# Swapping residues in a nanobody against a luciferase-like protein

The target is a luciferase-like domain-containing protein from Acidimicrobiales.

Target sequence: MVNWLSVEDTTRVTAIVRGAAAAAGRPEPELVARLFVCPSTERDLVLAQAKRLVAAYVNVPVYRAFHEWIGRTEVLGEHWERWDAGDRAGSLEAMPDEVVDDLLVHGSPDECRAHLDRYVAAGITTPVLSIVPLAGVDVDAAVRDLAPTGNR

Starting nanobody, numbered sequentially along the chain: QVQLQESGGGLVQAGGSLRLSCAASGNISIILGMGWYRQAPGKEREFVAGIFAEDSKYYADSVKGRFTISRDNAKNTVYLQMNSLKPEDTAVYYCAVLALEGPNLGDMKQYWGQGTQVTVSS

Here is the predicted structure of the unmutated complex.
């Protein structure tokens, strides 16, 4: 299982790891992250489908703990309250669009590349792309369009 | 491997105070956060408070304003000051540490203490 990090989460985690390496006199460490990408401009459809995935993810105990500890308790509070009460439809309604926007790289190919660049600037040395095939996105085409070097 | 040692639980009357502490030791990779959960009888374990990194503090709504979390980074120790205690705060309180165990930033493990009972009588 793999935790789902935003750019801001990544920045905070990489700062901790690099600080520990520097304090120990060690060289800059390799930092690997899996980034979830759905290159589609059909925003309403992407958000509707992605909220189910994000809800399943943030309710896995260790991942819920991460998001609670990194400061999402207020923004996800209503979602978790409804989820814990068994109101699954209401929990999805309470999932903020902004949380999906933070965790899932989506939009036009240019918007996705700009978002991925922010992850690299946050300190990732090895991004691993996972294409999330929402809104009819073709995985093979998306992989080709989003290659970090522009090569195939 | 992370080992957690908790202390400070007990019996107190409503309106009273307790201070929990938890020290982390062992072969620790990278500690991302330290905090507290609680579990009341017949309920699921719930988040109480956590510190991410060195000083980013987060609280559950039910304890905000009454509980204060703090950390001594030199000792890898987290504290929970619990004021204005209510019978609803009665639970086993668990120390927890969130650690990163390798170069993949998504691979996190949560470590748990043995728990300490807090009982608030009316």
């Amino acid at each position: 299982m793999v935790n789902w990090l935003s750019v801001e989460d990544t920045t905070r985690v990489t700062a901790i790891v690099r600080g520990a390496a520097a304090a120990a006199g060690r060289p800059e460490p390799e930092l690997v992250a899996r980034l979830f990408v759905c290159p589609s401009t059909e925003r309403d459809l992407v958000l509707a489908q992605a909220k189910r995935l994000v809800a399943a993810y943030v309710n896995v105990p260790v991942y819920r703990a991460f998001h609670e500890w990194i400061g999402r308790t207020e923004v996800l509070g209503e979602h978790w309250e409804r989820w814990d009460a068994g109101d699954r439809a209401g929990s999805l309604e309470a999932m903020p669009d902004e949380v999906v926007d933070d965790l899932l790289v989506h939009g036009s190919p240019d918007e996705c590349r700009a978002h991925l660049d922010r992850y690299v600037a946050a300190g990732i040395t090895t991004p691993v792309l996972s294409i999330v095939p929402l809104a009819g996105v073709d995985v093979d085409a998306a992989v080709r369009d989003l290659a970090p070097t522009g090569n195939r | 491997q992370v080992q957690l040692q908790e202390s400070g639980g007990g019996l107190v009357q409503a309106g009273g105070s307790l201070r929990l502490s938890c020290a982390a030791s062992g072969n620790i990779s990278i500690i991302l956060g330290m905090g507290w959960y609680r579990q009341a009888p017949g309920k699921e374990r719930e988040f109480v408070a956590g510190i991410f990194a060195e000083d980013s503090k987060y609280y559950a709504d039910s304890v905000k304003g009454r509980f204060t979390i703090s950390r001594d980074n030199a000792k890898n120790t987290v504290y929970l000051q619990m004021n204005s205690l209510k019978p609803e705060d009665t639970a086993v309180y668990y120390c927890a540490v969130l650690a990163l165990e390798g170069p993949n930033l998504g691979d996190m493990k949560q470590y748990w203490g043995q728990g300490t009972q807090v009982t608030v009588s009316s």

Every structure and binding effect described here comes from computation, not measurement.

## 1. Position 58

What happens when the binder's CDR2 takes a swap of Y to N at position 58?

The swap is predicted to stabilize the complex. Y58 hydrogen-bonds to the target's R12 and to the backbone of I70, and packs against W69, I70 and G71. N58 trades these for a hydrogen bond to the backbone of target W69. Across the interface, binder L105 gains contact with target V13, and binder Q110 with target V62.

A short amide is well suited to bonding with a nearby backbone, and removing the ring may let the rest of the binder settle more closely. This variant becomes the working design.

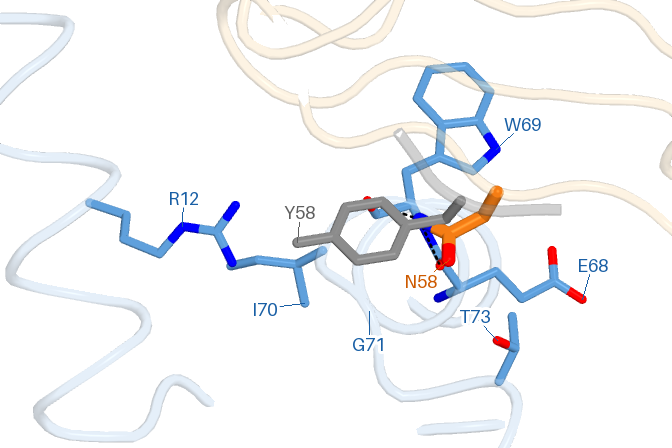
Y to N at position 58, with the old side chain in gray, the new one in orange, and target residues including R12, W69, I70 and G71 in blue. Dashes in these pictures mark polar contacts in a single prediction; the text goes by what most predictions agree on, which may be fewer bonds.

## 2. Position 29

How does the working design respond to S to F at position 29, in CDR1?

This variant is predicted to diminish binding. Neither serine nor phenylalanine holds a steady contact with the target, so the added ring finds no partner there. Binder N58 picks up packing against target W69 and G71, while binder M108 loses target L5. These small shifts do not clearly explain the result, and S29 stays.

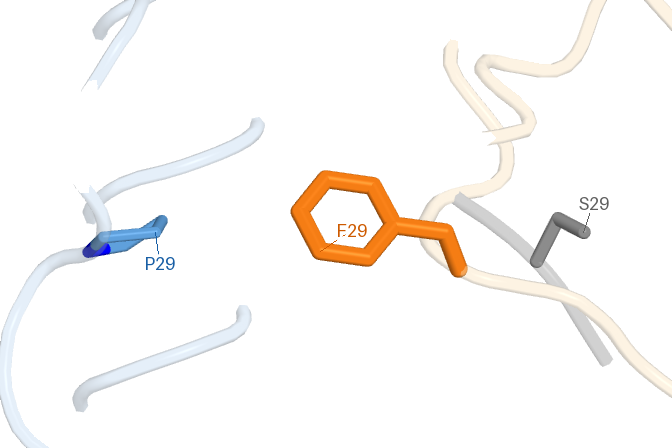
S to F at position 29, shown with target P29.

## 3. Position 52

What is the effect of F to I at position 52, in CDR2?

Isoleucine here is predicted to destabilize the complex. The binder's F52 spreads its ring across five target residues: R12, I16, F66, W69 and I70. I52 reaches only the last two. Binder N58 gains target G71, but binder M108 loses target L5.

Both side chains are hydrophobic, so any cost probably comes from the shorter reach of isoleucine in this setting. The working design keeps F52.

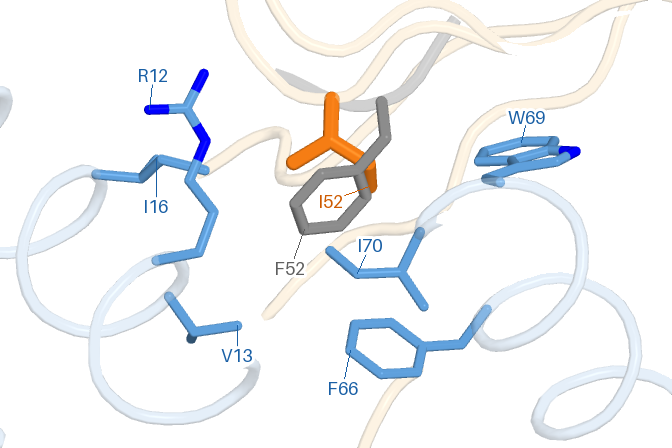
F to I at position 52, shown with target R12, I16, F66, W69 and I70.

## 4. Position 105

In CDR3, what follows from L to F at position 105?

The swap is predicted to diminish binding sharply. L105 packs against target V13 and L31, and its backbone hydrogen-bonds to that of V32, a strand residue. F105 lies against target V17 and P29 instead. Two more backbone bonds disappear, from binder P103 to target V32 and from binder G106 to target N3, and binder M108 also loses N3.

New packing by binder L32 on target V13 and F66, and by M108 on target V62, does not compensate. The ring probably fits poorly where leucine sits, pulling the loop off the strand. L105 is retained.

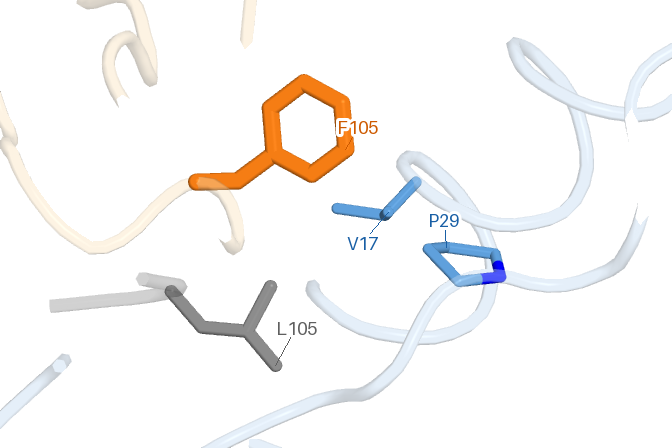
L to F at position 105, with the old binder laid onto the new pose and target V17 and P29 drawn.

## 5. Position 105

And what of L to N at position 105?

Asparagine is predicted to destabilize the complex severely. N105 only grazes target V2 and V17, giving up leucine's packing and its backbone bond to target V32. The backbone bonds of binder P103 and G106 are lost again, as is the contact of binder M108 with target N3. M108 gains target V62 and Y63, and binder L32 gains target F66.

A polar amide is a poor partner for valine and leucine side chains. With both a bulkier and a more polar residue faring badly, the loop seems to need leucine's combination of shape and hydrophobicity. The working design is unchanged.

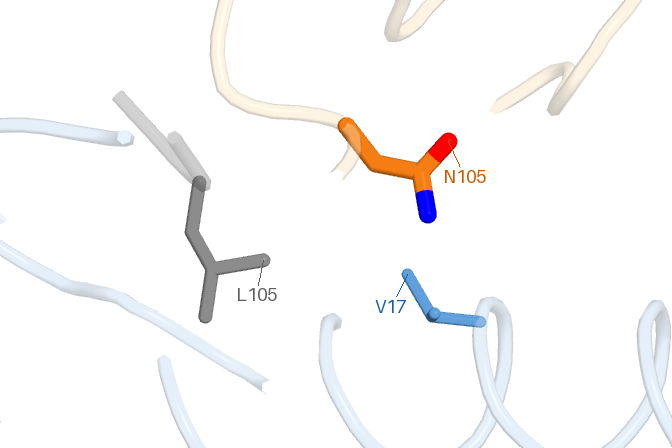
L to N at position 105, with the old binder laid onto the new pose and target V17 drawn.

## 6. Position 30

How does I to Y at position 30, in CDR1, turn out?

This swap is predicted to diminish binding greatly. Locally, Y30 keeps isoleucine's contact with target V17 and adds A20, while binder L32 gains target V13 and F66. In CDR3, however, binder L105 shifts from target V13 to V17, and both P103 and L105 lose their backbone bonds to target V32.

The large ring may crowd the target helix and displace the neighboring loop, so a local gain can hide a loss farther away. I30 remains.

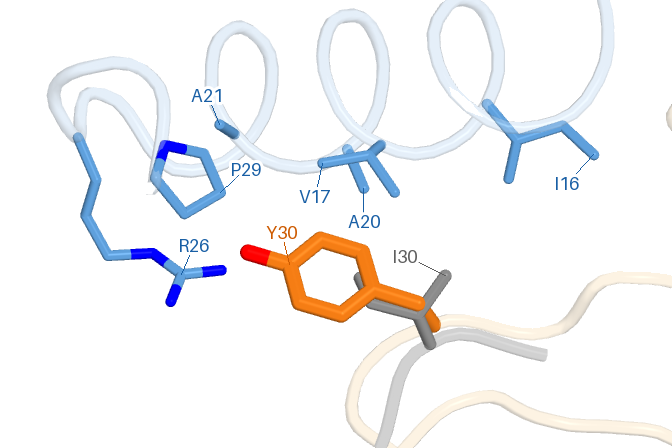
I to Y at position 30, shown with target residues including I16, V17 and A20.

## 7. Position 110

What does Q to L at position 110, in CDR3, do?

Leucine is predicted to boost binding. The binder's Q110 packs against target V62 alone, whereas L110 touches both V62 and A65. The binder's framework residue F47 also gains target T73.

Valine and alanine offer no side-chain partners for glutamine's amide, so a nonpolar residue is plausibly the better match for this stretch of helix. The variant becomes the working design, now carrying N58 and L110.

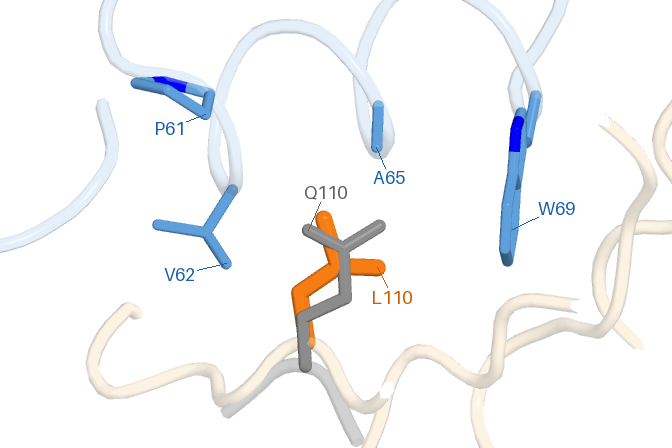
Q to L at position 110, shown with target P61, V62, A65 and W69.

## 8. Position 52

With L110 in place, what comes of F to I at position 52?

This time the swap is predicted to leave binding about the same. The binder's I52 keeps target R12 and W69 but loses I16, F66 and I70. Meanwhile, binder N58 gains target G71 and binder L110 gains target W69.

That added packing might offset the loss, though the contacts do not settle why the two outcomes differ. The cost of a swap can evidently depend on the rest of the design. F52 stays.

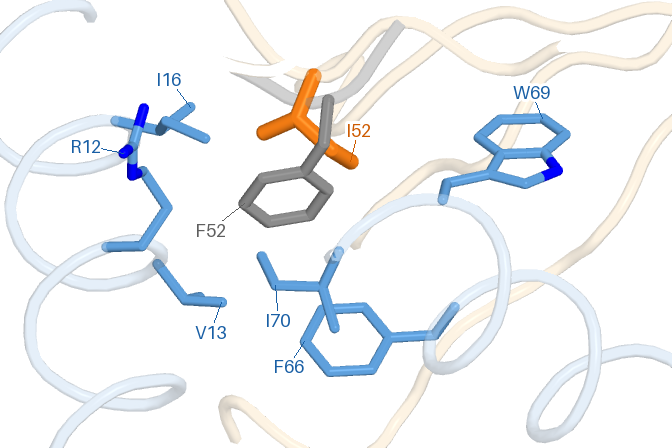
F to I at position 52, shown with target residues including R12, I16, F66 and W69.

## 9. Position 30

What about I to V at position 30?

Valine is predicted to neither stabilize nor destabilize the complex appreciably. In the current working design, I30 only brushes target I16 and A20. V30 packs against target V17, and binder L110 gains target W69. Unlike tyrosine, valine leaves the CDR3 backbone bonds intact, which suggests that this position suits a compact side chain. With no clear gain, I30 is kept.

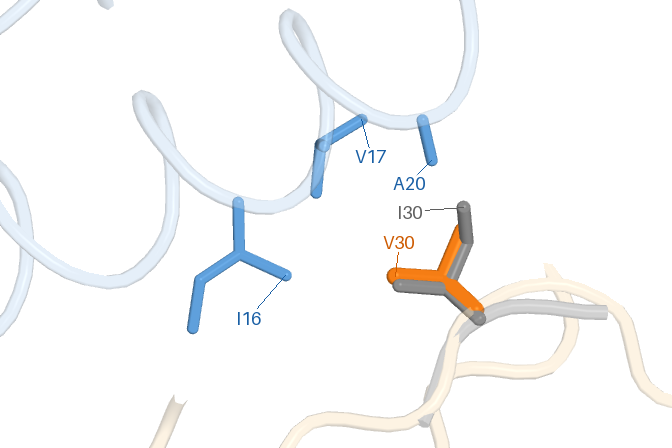
I to V at position 30, shown with target I16, V17 and A20.

## 10. Position 51

How does CDR2 take I to L at position 51?

Predicted binding hardly moves. Both residues make only glancing contact with target W69, and the one gain is again binder L110 against W69. Exchanging similar hydrophobic side chains probably matters little at a position so weakly engaged with the target. The swap is not carried forward.

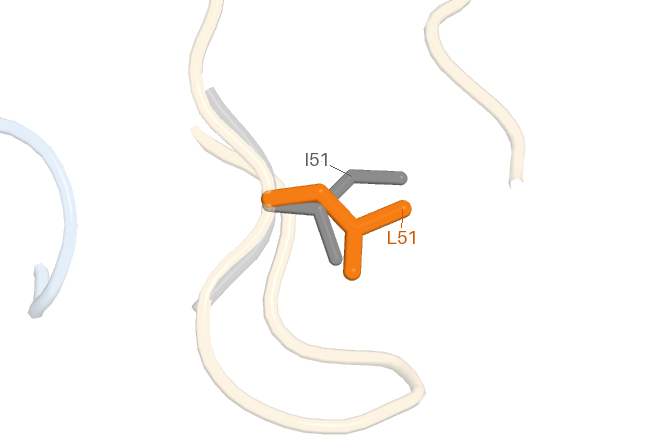
I to L at position 51, with no target residue near enough to be drawn.

## 11. Position 101

What results from E to L at position 101, in CDR3?

The complex is predicted to be about as stable as before. Neither residue has a lasting contact with the target, although binder L110 once more reaches target W69. Replacing a charge with a hydrophobic group likely achieves little without a surface to bury it against. E101 is retained.

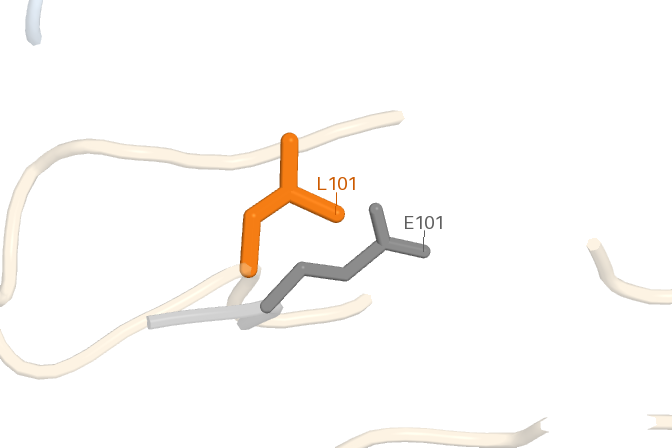
E to L at position 101, with no target residue within drawing range.

## 12. Position 53

What is the outcome of A to G at position 53, in CDR2?

Glycine is predicted to leave binding essentially unchanged. The binder's A53 rests its methyl group on target I16, a contact that becomes faint with G53, while binder L110 gains target W69. The methyl group appears to contribute little. The working design keeps A53.

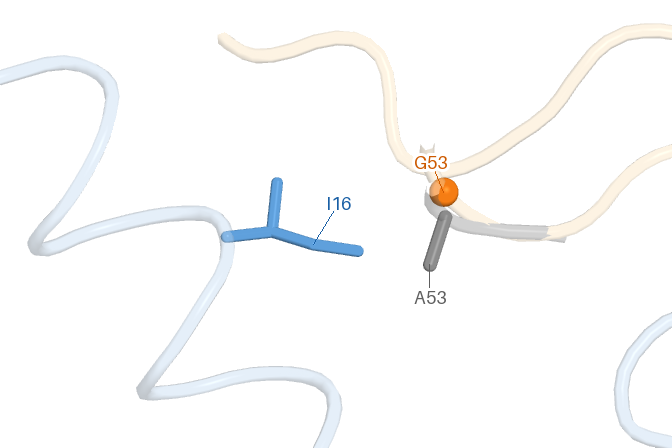
A to G at position 53, shown with target I16.

## 13. Position 59

How does the variant with Y to L at position 59, in CDR2, compare?

No real change in stability is predicted. Y59 skims target T73, and L59 has no steady target contact, so little seems to be given up. Binder L110 again gains target W69, a contact that has now appeared in several variants without a predicted benefit. Y59 stays.

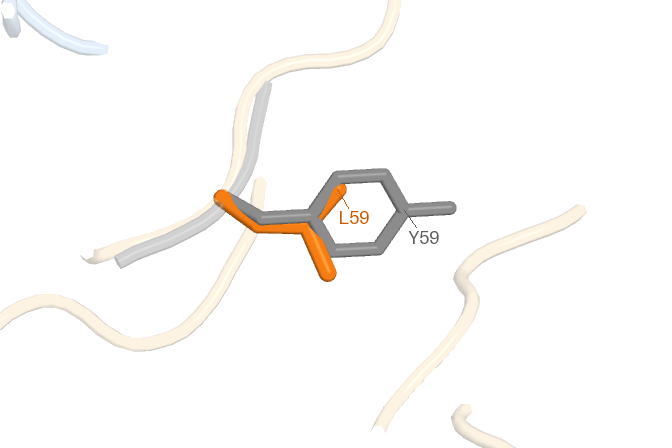
Y to L at position 59, with no target residue close enough to appear.

## 14. Position 100

What happens with L to F at position 100, in CDR3?

The swap is predicted to destabilize the complex. L100 lightly touches target V13 and V17, whereas F100 packs against both and against V2. Binder I30 gains target A20, binder M108 gains target V62, and binder G106 forms a backbone bond with target M1.

Yet binder L105 loses target V13, and both P103 and L105 lose their backbone bonds to target V32. The ring may compete with L105 for space at V13 and so unseat the loop, much as tyrosine at position 30 appears to. L100 is kept.

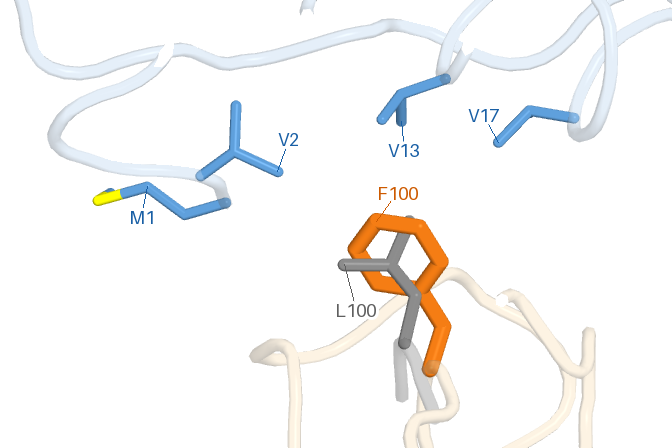
L to F at position 100, shown with target M1, V2, V13 and V17.

## 15. Position 98

What does the complex make of L to V at position 98, in CDR3?

This variant is predicted to bind about as well as the working design. L98 packs against target F66 and W69, and V98 against V62 and W69. Binder L32 takes up contact with F66, while binder L110 moves from target A65 to P61. The neighboring hydrophobic residues seem able to repack around the shorter side chain. L98 remains.

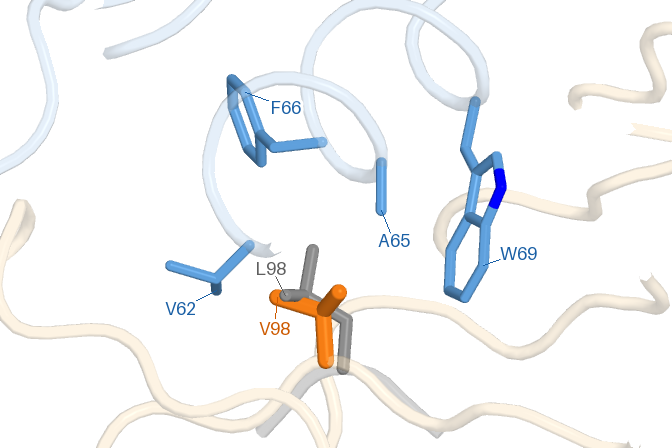
L to V at position 98, shown with target V62, A65, F66 and W69.

## 16. Position 53

What follows from A to L at position 53?

Leucine is predicted to diminish binding. L53 keeps alanine's contact with target I16 and adds R12, but binder M108 loses target N3. Since glycine is tolerated here, a likely reading is that the space beside this helix favors small residues and that extra bulk nudges the binder out of position. A53 is retained.

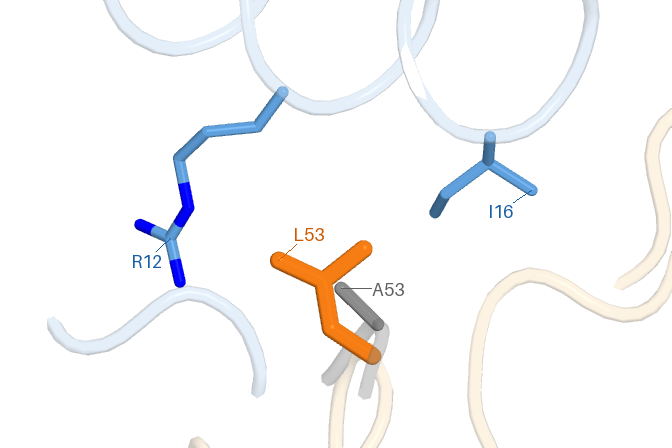
A to L at position 53, shown with target R12 and I16.

## The resulting design

The best design overall carries two swaps, Y to N at position 58 and Q to L at position 110. Together they are predicted to boost binding greatly over the starting nanobody, and the interface is modelled with confidence.

Final sequence: QVQLQESGGGLVQAGGSLRLSCAASGNISIILGMGWYRQAPGKEREFVAGIFAEDSKNYADSVKGRFTISRDNAKNTVYLQMNSLKPEDTAVYYCAVLALEGPNLGDMKLYWGQGTQVTVSS

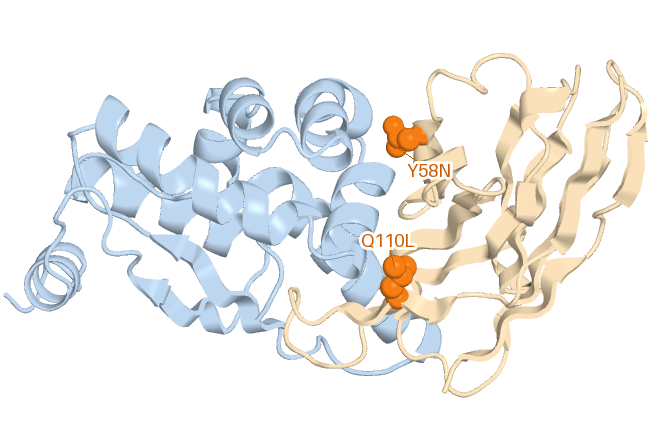
The whole final complex, with the target in pale blue, the binder in pale orange and the side chains that differ from the start as orange spheres.

## What this target wants from a binder

The predictions most strongly favor keeping CDR3 paired with the target's backbone: binder P103 and L105 with target V32, and binder G106 with target N3. Leucine at position 105, packed against target V13 and L31, appears to anchor this arrangement. Every variant that loses the V32 bonds is predicted to diminish binding.

The other center is target W69, surrounded by binder Y37, F47, F52, A96 and L98. Phenylalanine is the safer choice at position 52, although isoleucine is tolerated alongside L110, and position 98 accepts leucine or valine. Nearby, the predictions favor a short amide at position 58, bonding to the backbone of W69, and leucine at position 110, against target V62 and A65. Binder S56 hydrogen-bonds to target R12, binder K64 forms a salt bridge with target E74, and binder L32 and M108 add packing, but no variant tests these four directly.

Beside the target helix bearing R12, V13, I16 and V17, the predictions favor modest side chains on the binder: isoleucine or valine at position 30, alanine or glycine at 53, and leucine at 100. They argue against aromatic rings at positions 30, 100 and 105, a polar amide at 105, and extra bulk at 53, even when these add local contacts. Hydrophobic swaps at binder positions with little or no target contact, such as 29, 51, 59 and 101, bring no predicted gain.